# Designing a minibinder for a Flavobacterium GNAT protein

The target is a GNAT family protein from Flavobacterium. Its binding site combines a strand near the N terminus with neighbouring helices and loops.

Target sequence: MCYPFLIIDKATNQVAGSTRYGYLNHASQKCEIGWTWYGKDFQRTGLNKACKYELLNFGFEKIQFNRIQFSADLENTRSQNAIEKLGAVKEGLFRNNYIDSEGKSKDDVYYSIILEEWENTKCEYFGEFV

Starting binder, 64 residues: LNFEAKSAEDASLEDLDKGEYVAIESKGKYADRPGATIIYPLPEEEVKRLMLENLGIDLDKIDF

Folding the sequences together gives this model.
Amino acid sequence: MCYPFLIIDKATNQVAGSTRYGYLNHASQKCEIGWTWYGKDFQRTGLNKACKYELLNFGFEKIQFNRIQFSADLENTRSQNAIEKLGAVKEGLFRNNYIDSEGKSKDDVYYSIILEEWENTKCEYFGEFV
Amino acid sequence: LNFEAKSAEDASLEDLDKGEYVAIESKGKYADRPGATIIYPLPEEEVKRLMLENLGIDLDKIDF
Repeated sequence: MCYPFLIIDKATNQVAGSTRYGYLNHASQKCEIGWTWYGKDFQRTGLNKACKYELLNFGFEKIQFNRIQFSADLENTRSQNAIEKLGAVKEGLFRNNYIDSEGKSKDDVYYSIILEEWENTKCEYFGEFV
Repeated sequence: LNFEAKSAEDASLEDLDKGEYVAIESKGKYADRPGATIIYPLPEEEVKRLMLENLGIDLDKIDF
């Protein structure tokens, strides 16, 4: 189950990108945040961190997920670094976890934030939004 | 864009399951900073259309 989100830049009221809750599991109360894309003018503006904050805060405080996870390709160090800057904890490498558009098996690295961490993570990594 | 949306403060997982529009937005002292945002859950095909029309991004051509 997934919920696609459209991202609107509040300052300009323009469509800025999209993201989603993916792999949503009601029985386990968990999801993944990912599938995130921004238009060129909205990259490296701070918008991504604002969006991640809002999705994490809504997910933990209103939906009450127990776990919100993130993944990135093993070779995508930029995405891995961005995930770590959210305060997410690295959990492991999943070998041959997906097949790319060229038919090649790829490895993923998984990270998560869990409910009992959220208040501390919010203050330490998202203080500008609190 | 003009969506009639329920505020996230009043929203629940049930609202997302029904496909209702929910606005998740930056508030307070940070609402007017660069990077403030509004997030709306939409059907996947609507998101694809708006991303293509507004940003030129074809989500069907992106490798996930």

The binder's second strand pairs with the target strand carrying L6 and I8. Residues below are the binder's unless marked as the target's. All structures and effects on binding are computed, not measured. Each trial alters the reference, the best design so far.

## Trial 1: D to P at position 17, D to G at position 63

Suppose these changes were introduced. What would happen to binding?

Result: It would probably weaken, so the reference stays. P17, in the first helix, loses the hydrogen bond to target Y3, and G63, in the tail, loses those to target S101. Proline may also strain the helix.

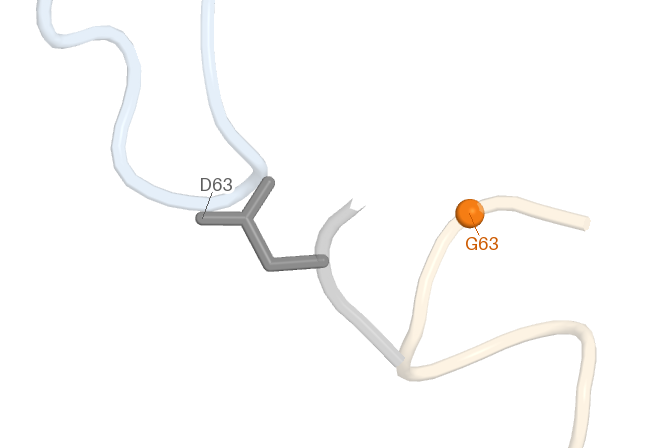
D to G at position 63, old binder overlaid on the new pose (old side chain gray, new orange), with no target residue, otherwise blue, near enough to draw. In every panel, a dashed line is a polar contact in that particular model; the text follows the consensus of the predictions, so the two can differ.

## Trial 2: G to T at position 35, T to W at position 37

Any binding benefit here?

Result: None. The pair is a predicted liability and is dropped. Loop residue T35 and strand residue W37 form backbone hydrogen bonds with target K10 and I8 respectively, so the contacts do not explain the decline.

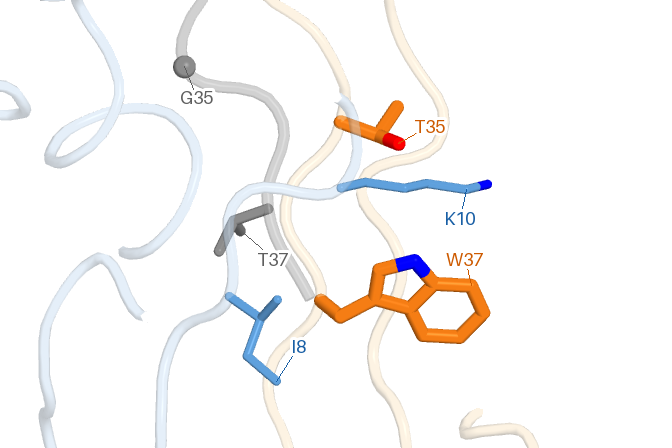
The changes to T35 and W37 beside target I8 and K10, old binder overlaid on the new pose.

## Trial 3: Y to S at position 30, T to P at position 37

Do these changes affect binding?

Result: Not appreciably in the prediction, so the reference stays. The small loop residue S30 largely loses target F129, while P37 trades a hydrogen bond for packing against target L47, A50 and C51. Losses and gains may cancel.

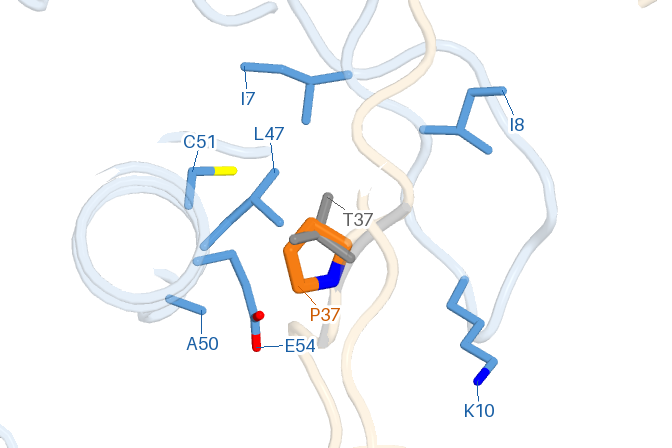
T to P at position 37, with target I8, L47, A50 and C51.

## Trial 4: Y to H at position 40, L to E at position 42

Suppose both were made. How would binding respond?

Result: It would likely weaken, and neither is kept. Y40 and L42 make backbone hydrogen bonds to target L6 and P4, whereas their replacements only graze the strand. More polar side chains may suit this hydrophobic stretch poorly.

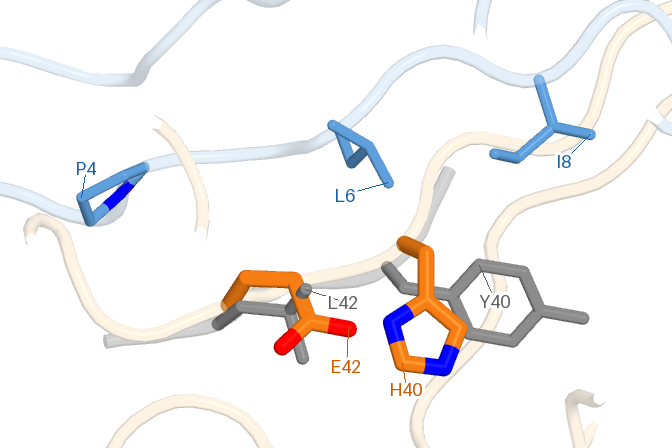
The changes to H40 and E42, with target P4, L6 and I8.

## Trial 5: E to G at position 44, L to I at position 55

Any benefit from these second-helix changes?

Result: None. Predicted binding weakens, so both are discarded. In the reference, E44 forms a salt bridge with target R20, and L55 rests against target V15, A16, G39 and F42. The variant cannot be placed reliably, leaving its contacts unknown.

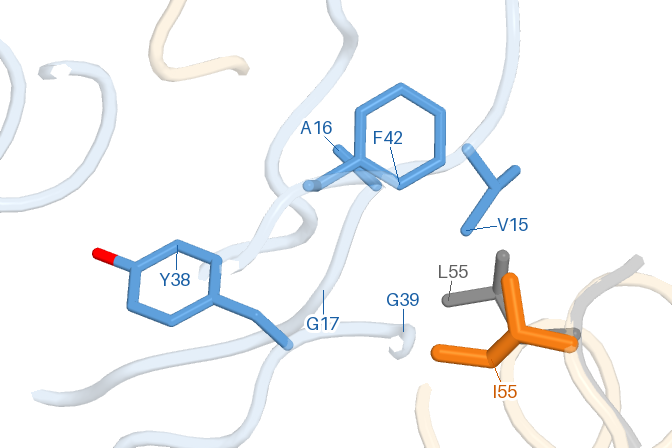
L to I at position 55, with target V15, A16, G39 and F42.

## Trial 6: D to N at positions 17 and 63

Does removing these charges affect binding?

Result: It seems to: predicted binding weakens, and both aspartates stay. N17 hydrogen-bonds to target H26 instead of Y3. N63 avoids the like charge of target D100 but loses the hydrogen bonds to target S101, which may outweigh that relief.

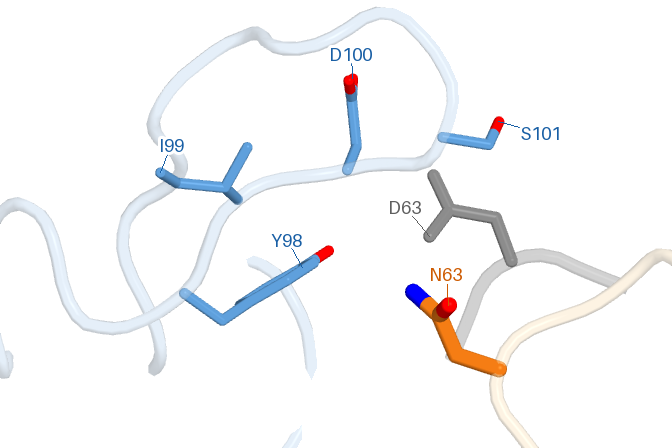
D to N at position 63, with target D100 and S101.

## Trial 7: K to R at position 29, E to D at position 44

Suppose the binder carried both. What would follow?

Result: Binding would probably weaken greatly, so the reference stands. Loop residue K29 has no steady target contact, while the shorter D44 might struggle to reach target R20. That is conjecture, since no reliable pose emerges.

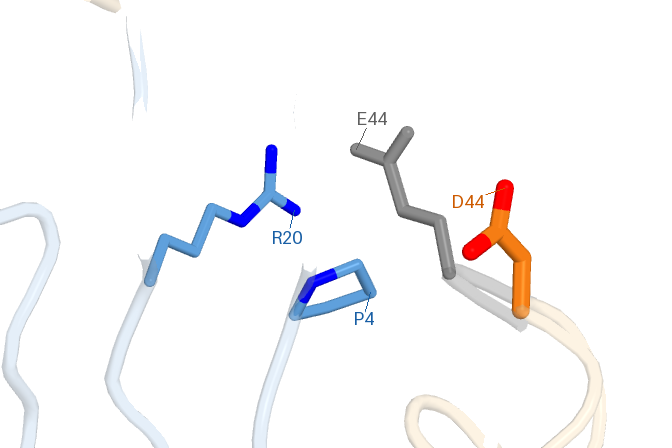
E to D at position 44, with target P4 and R20.

## Trial 8: I to T at position 24, L to P at position 55

Any binding gain from this pair?

Result: None. It is a large predicted liability and is rejected. Threonine makes a strand position facing target F58 more polar, and proline may disrupt the second helix near target V15. The pose is too uncertain to confirm either idea.

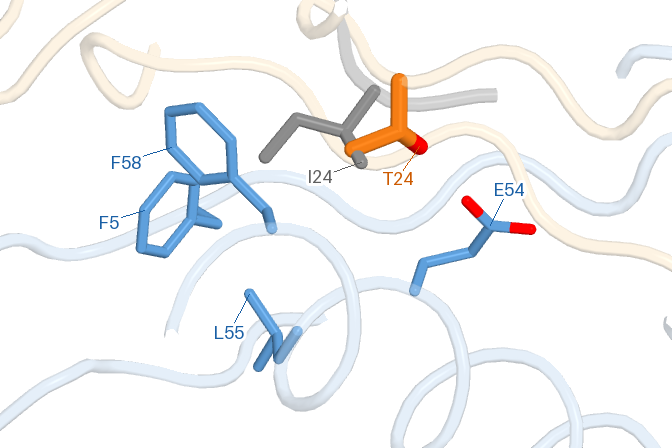
I to T at position 24, with target F5, E54, L55 and F58.

## Trial 9: T to I at position 37, P to G at position 41

Do these strand changes matter for binding?

Result: They seem to: predicted binding improves, and this becomes the reference. Where T37 hydrogen-bonds to the backbone of target I8, I37 pairs with it backbone to backbone and packs against target I8 and K10. G41 gives up proline's contact with target F5, but G35 gains a backbone bond to target K10. Better strand pairing may be responsible.

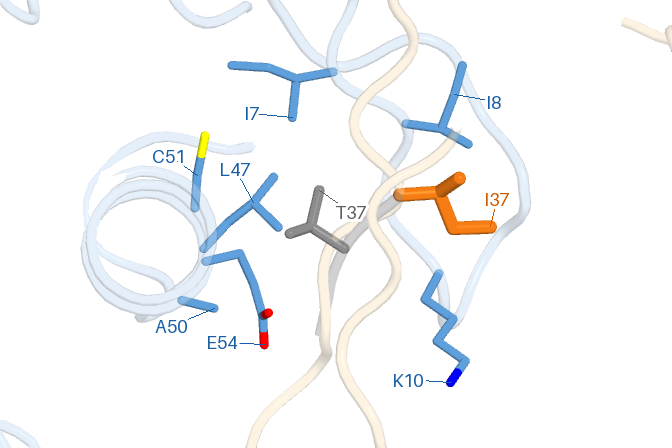
T to I at position 37, with target I7, I8 and K10.

## Trial 10: E to L at position 25, F to L at position 64

Suppose both leucines were introduced. How would binding fare?

Result: It would likely fall sharply, so the pair is dropped. In the first strand, L25 cannot keep the salt bridge from E25 to target K10. At the C terminus, L64 only brushes target W35, against which F64 packs.

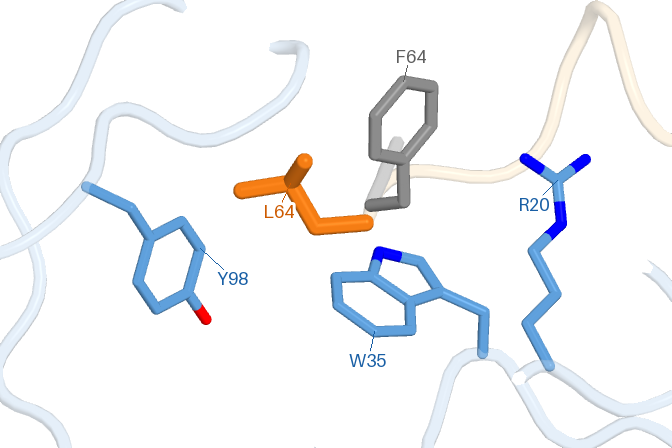
F to L at position 64, with target R20, W35 and Y98.

## Trial 11: E to S at position 9, N to R at position 54

Any binding benefit from these changes?

Result: None. Modelled binding weakens, and the reference holds. S9 keeps the loop's backbone bond to target K62, and R54 keeps the helix's contact with target V15. Elsewhere, L13 loses target L24 and D63 nears the like-charged target D100, but the cause is unclear.

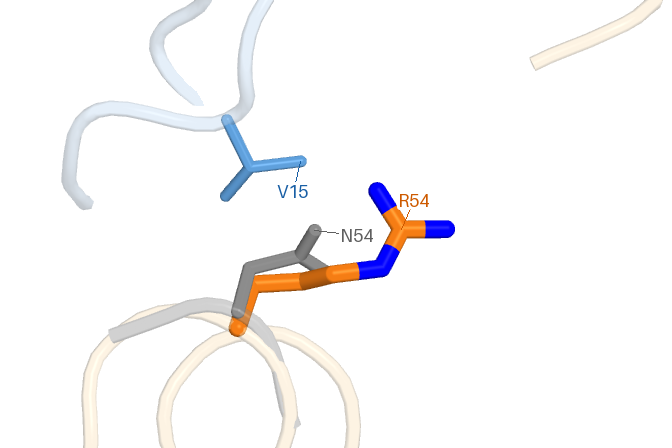
N to R at position 54, with target V15.

## Trial 12: I to W at position 37, F to L at position 64

Does this combination affect binding?

Result: It seems to: computed binding improves, giving a new reference. W37 keeps the backbone bond to target I8 and the contact with target K10. L64 packs against target Y98 as well as W35. Each replacement also appears in an earlier losing pair, so context seems to matter.

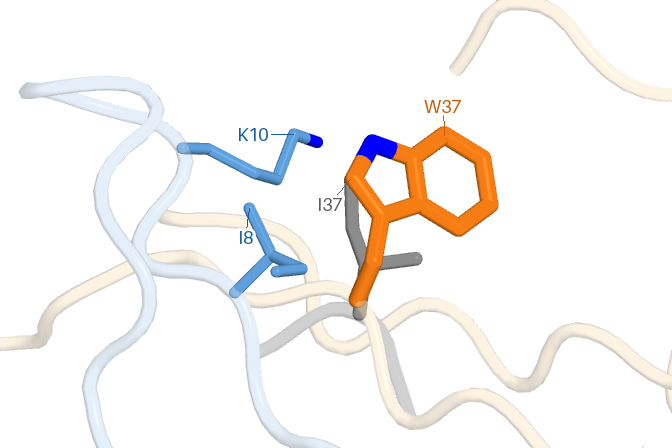
I to W at position 37, with target I8 and K10.

## Trial 13: W to I at position 37, G to F at position 41

Suppose the strand took both changes. What would binding do?

Result: It would likely improve, and both are carried forward. I37 now nestles against target L47, A50 and C51 instead of engaging target I8 and K10. F41 covers target Y3, P4 and F5, where glycine makes no steady contact. Together they plausibly bury more hydrophobic surface.

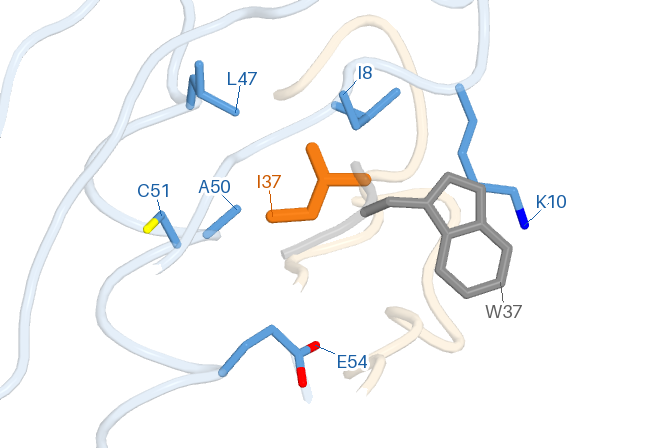
W to I at position 37, with target L47, A50 and C51.

## Trial 14: I to V at position 24, Y to L at position 40

Any benefit from these smaller strand residues?

Result: None. They are a large predicted liability and are discarded. V24 retains target E54 and F58 but loses target F5, while L40 keeps tyrosine's partners, target L6 and I8. Looser packing may contribute, though the contacts hardly explain so large a drop.

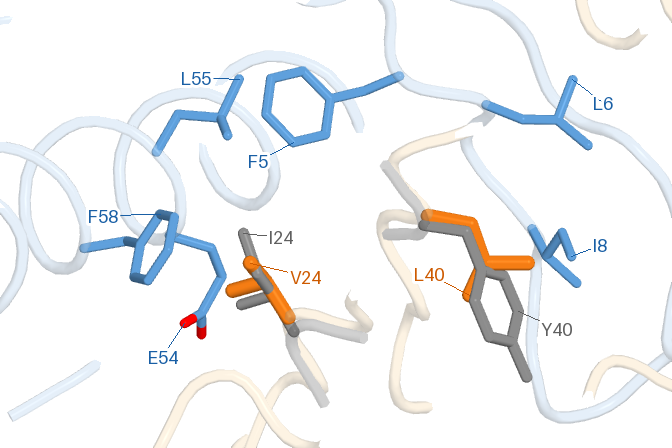
The changes to V24 and L40, with target F5, L6, I8 and F58.

## Trial 15: M to R at position 51, L to I at position 55

Do these helix changes affect binding?

Result: They seem to: predicted binding weakens, so neither is kept. M51 lies against target L6, G17, S18 and W37. R51 hydrogen-bonds to target S18 but packs only against target W37, and I55 exchanges target V15 for Y38. A charge may fit this largely nonpolar patch poorly.

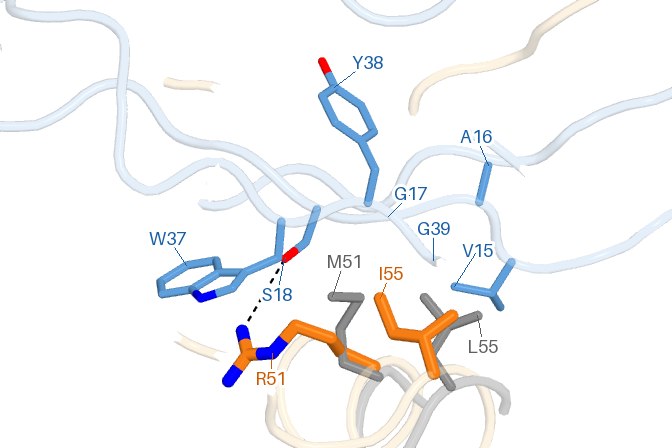
The changes to R51 and I55, with target V15, S18, W37 and Y38.

## Trial 16: A to V at position 8, P to H at position 34

Suppose both loop changes were made. What would happen to binding?

Result: Probably very little, and the reference stays. V8 touches target F58 as alanine does, and neither residue at position 34 holds a steady target contact.

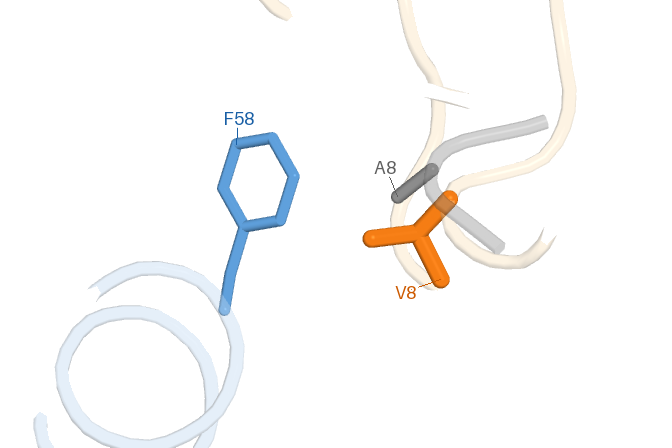
A to V at position 8, with target F58.

## Trial 17: A to Y at position 36, E to L at position 44

Any binding gain here?

Result: No predicted benefit or harm, so neither is adopted. Loop residue Y36 keeps its backbone bond to target K10 and adds packing there. L44 loses the salt bridge to target R20 but touches target P4 as well as C2. Added packing may offset the lost charge pair.

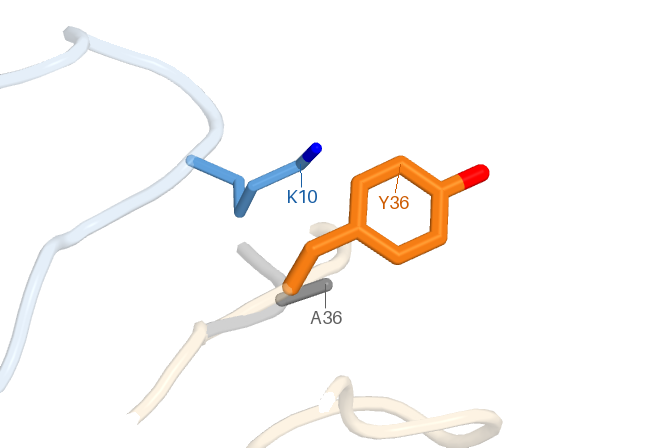
A to Y at position 36, with target K10.

## Trial 18: I to P at position 37, M to A at position 51

Does this pair affect binding?

Result: It seems to: modelled binding weakens, and the reference stands. P37 preserves the contacts with target L47, A50 and C51, whereas A51 loses all of methionine's. The shortened helix side chain is the likelier cause.

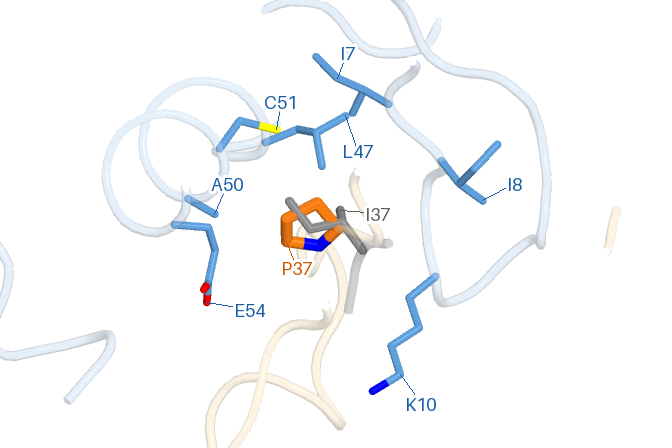
I to P at position 37, with target L47, A50 and C51.

## The final design

The best design comes from trial 13 and is predicted to bind far better than the start, with a confidently modelled interface. It carries T to I at position 37, P to F at position 41 and F to L at position 64.

Final sequence: LNFEAKSAEDASLEDLDKGEYVAIESKGKYADRPGAIIIYFLPEEEVKRLMLENLGIDLDKIDL

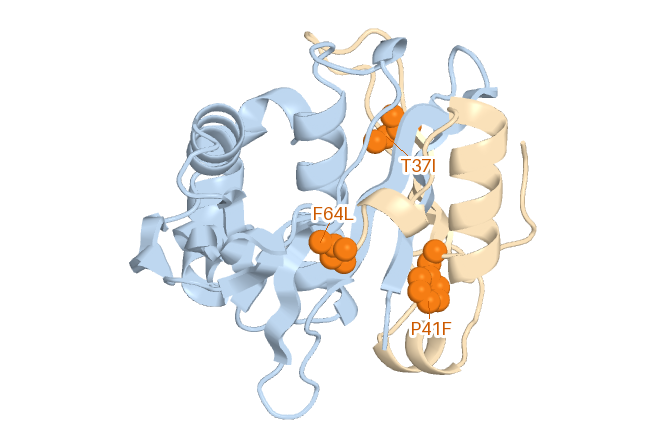
The final complex, target pale blue and binder pale orange, with side chains that differ from the start as orange spheres.

## What this target wants

The predictions favor backbone pairing from binder positions 36, 38 and 40 to target K10, I8 and L6, surrounded by hydrophobic packing. That means isoleucine at 37 against the target helix, phenylalanine at 41 over target Y3 to F5, isoleucine at 24 reaching target F5 and F58, tyrosine at 40 beside target I8, and methionine at 51 spanning target L6 and W37.

Because changes come in pairs, individual preferences are inferred. The predictions disfavor polar replacements at 40 and 42, smaller residues at 24 and 40, arginine or alanine at 51, and the tested replacements of D17, E25, L55 and D63. Position 44 appears to accept glutamate or leucine, while glycine and aspartate are best avoided there.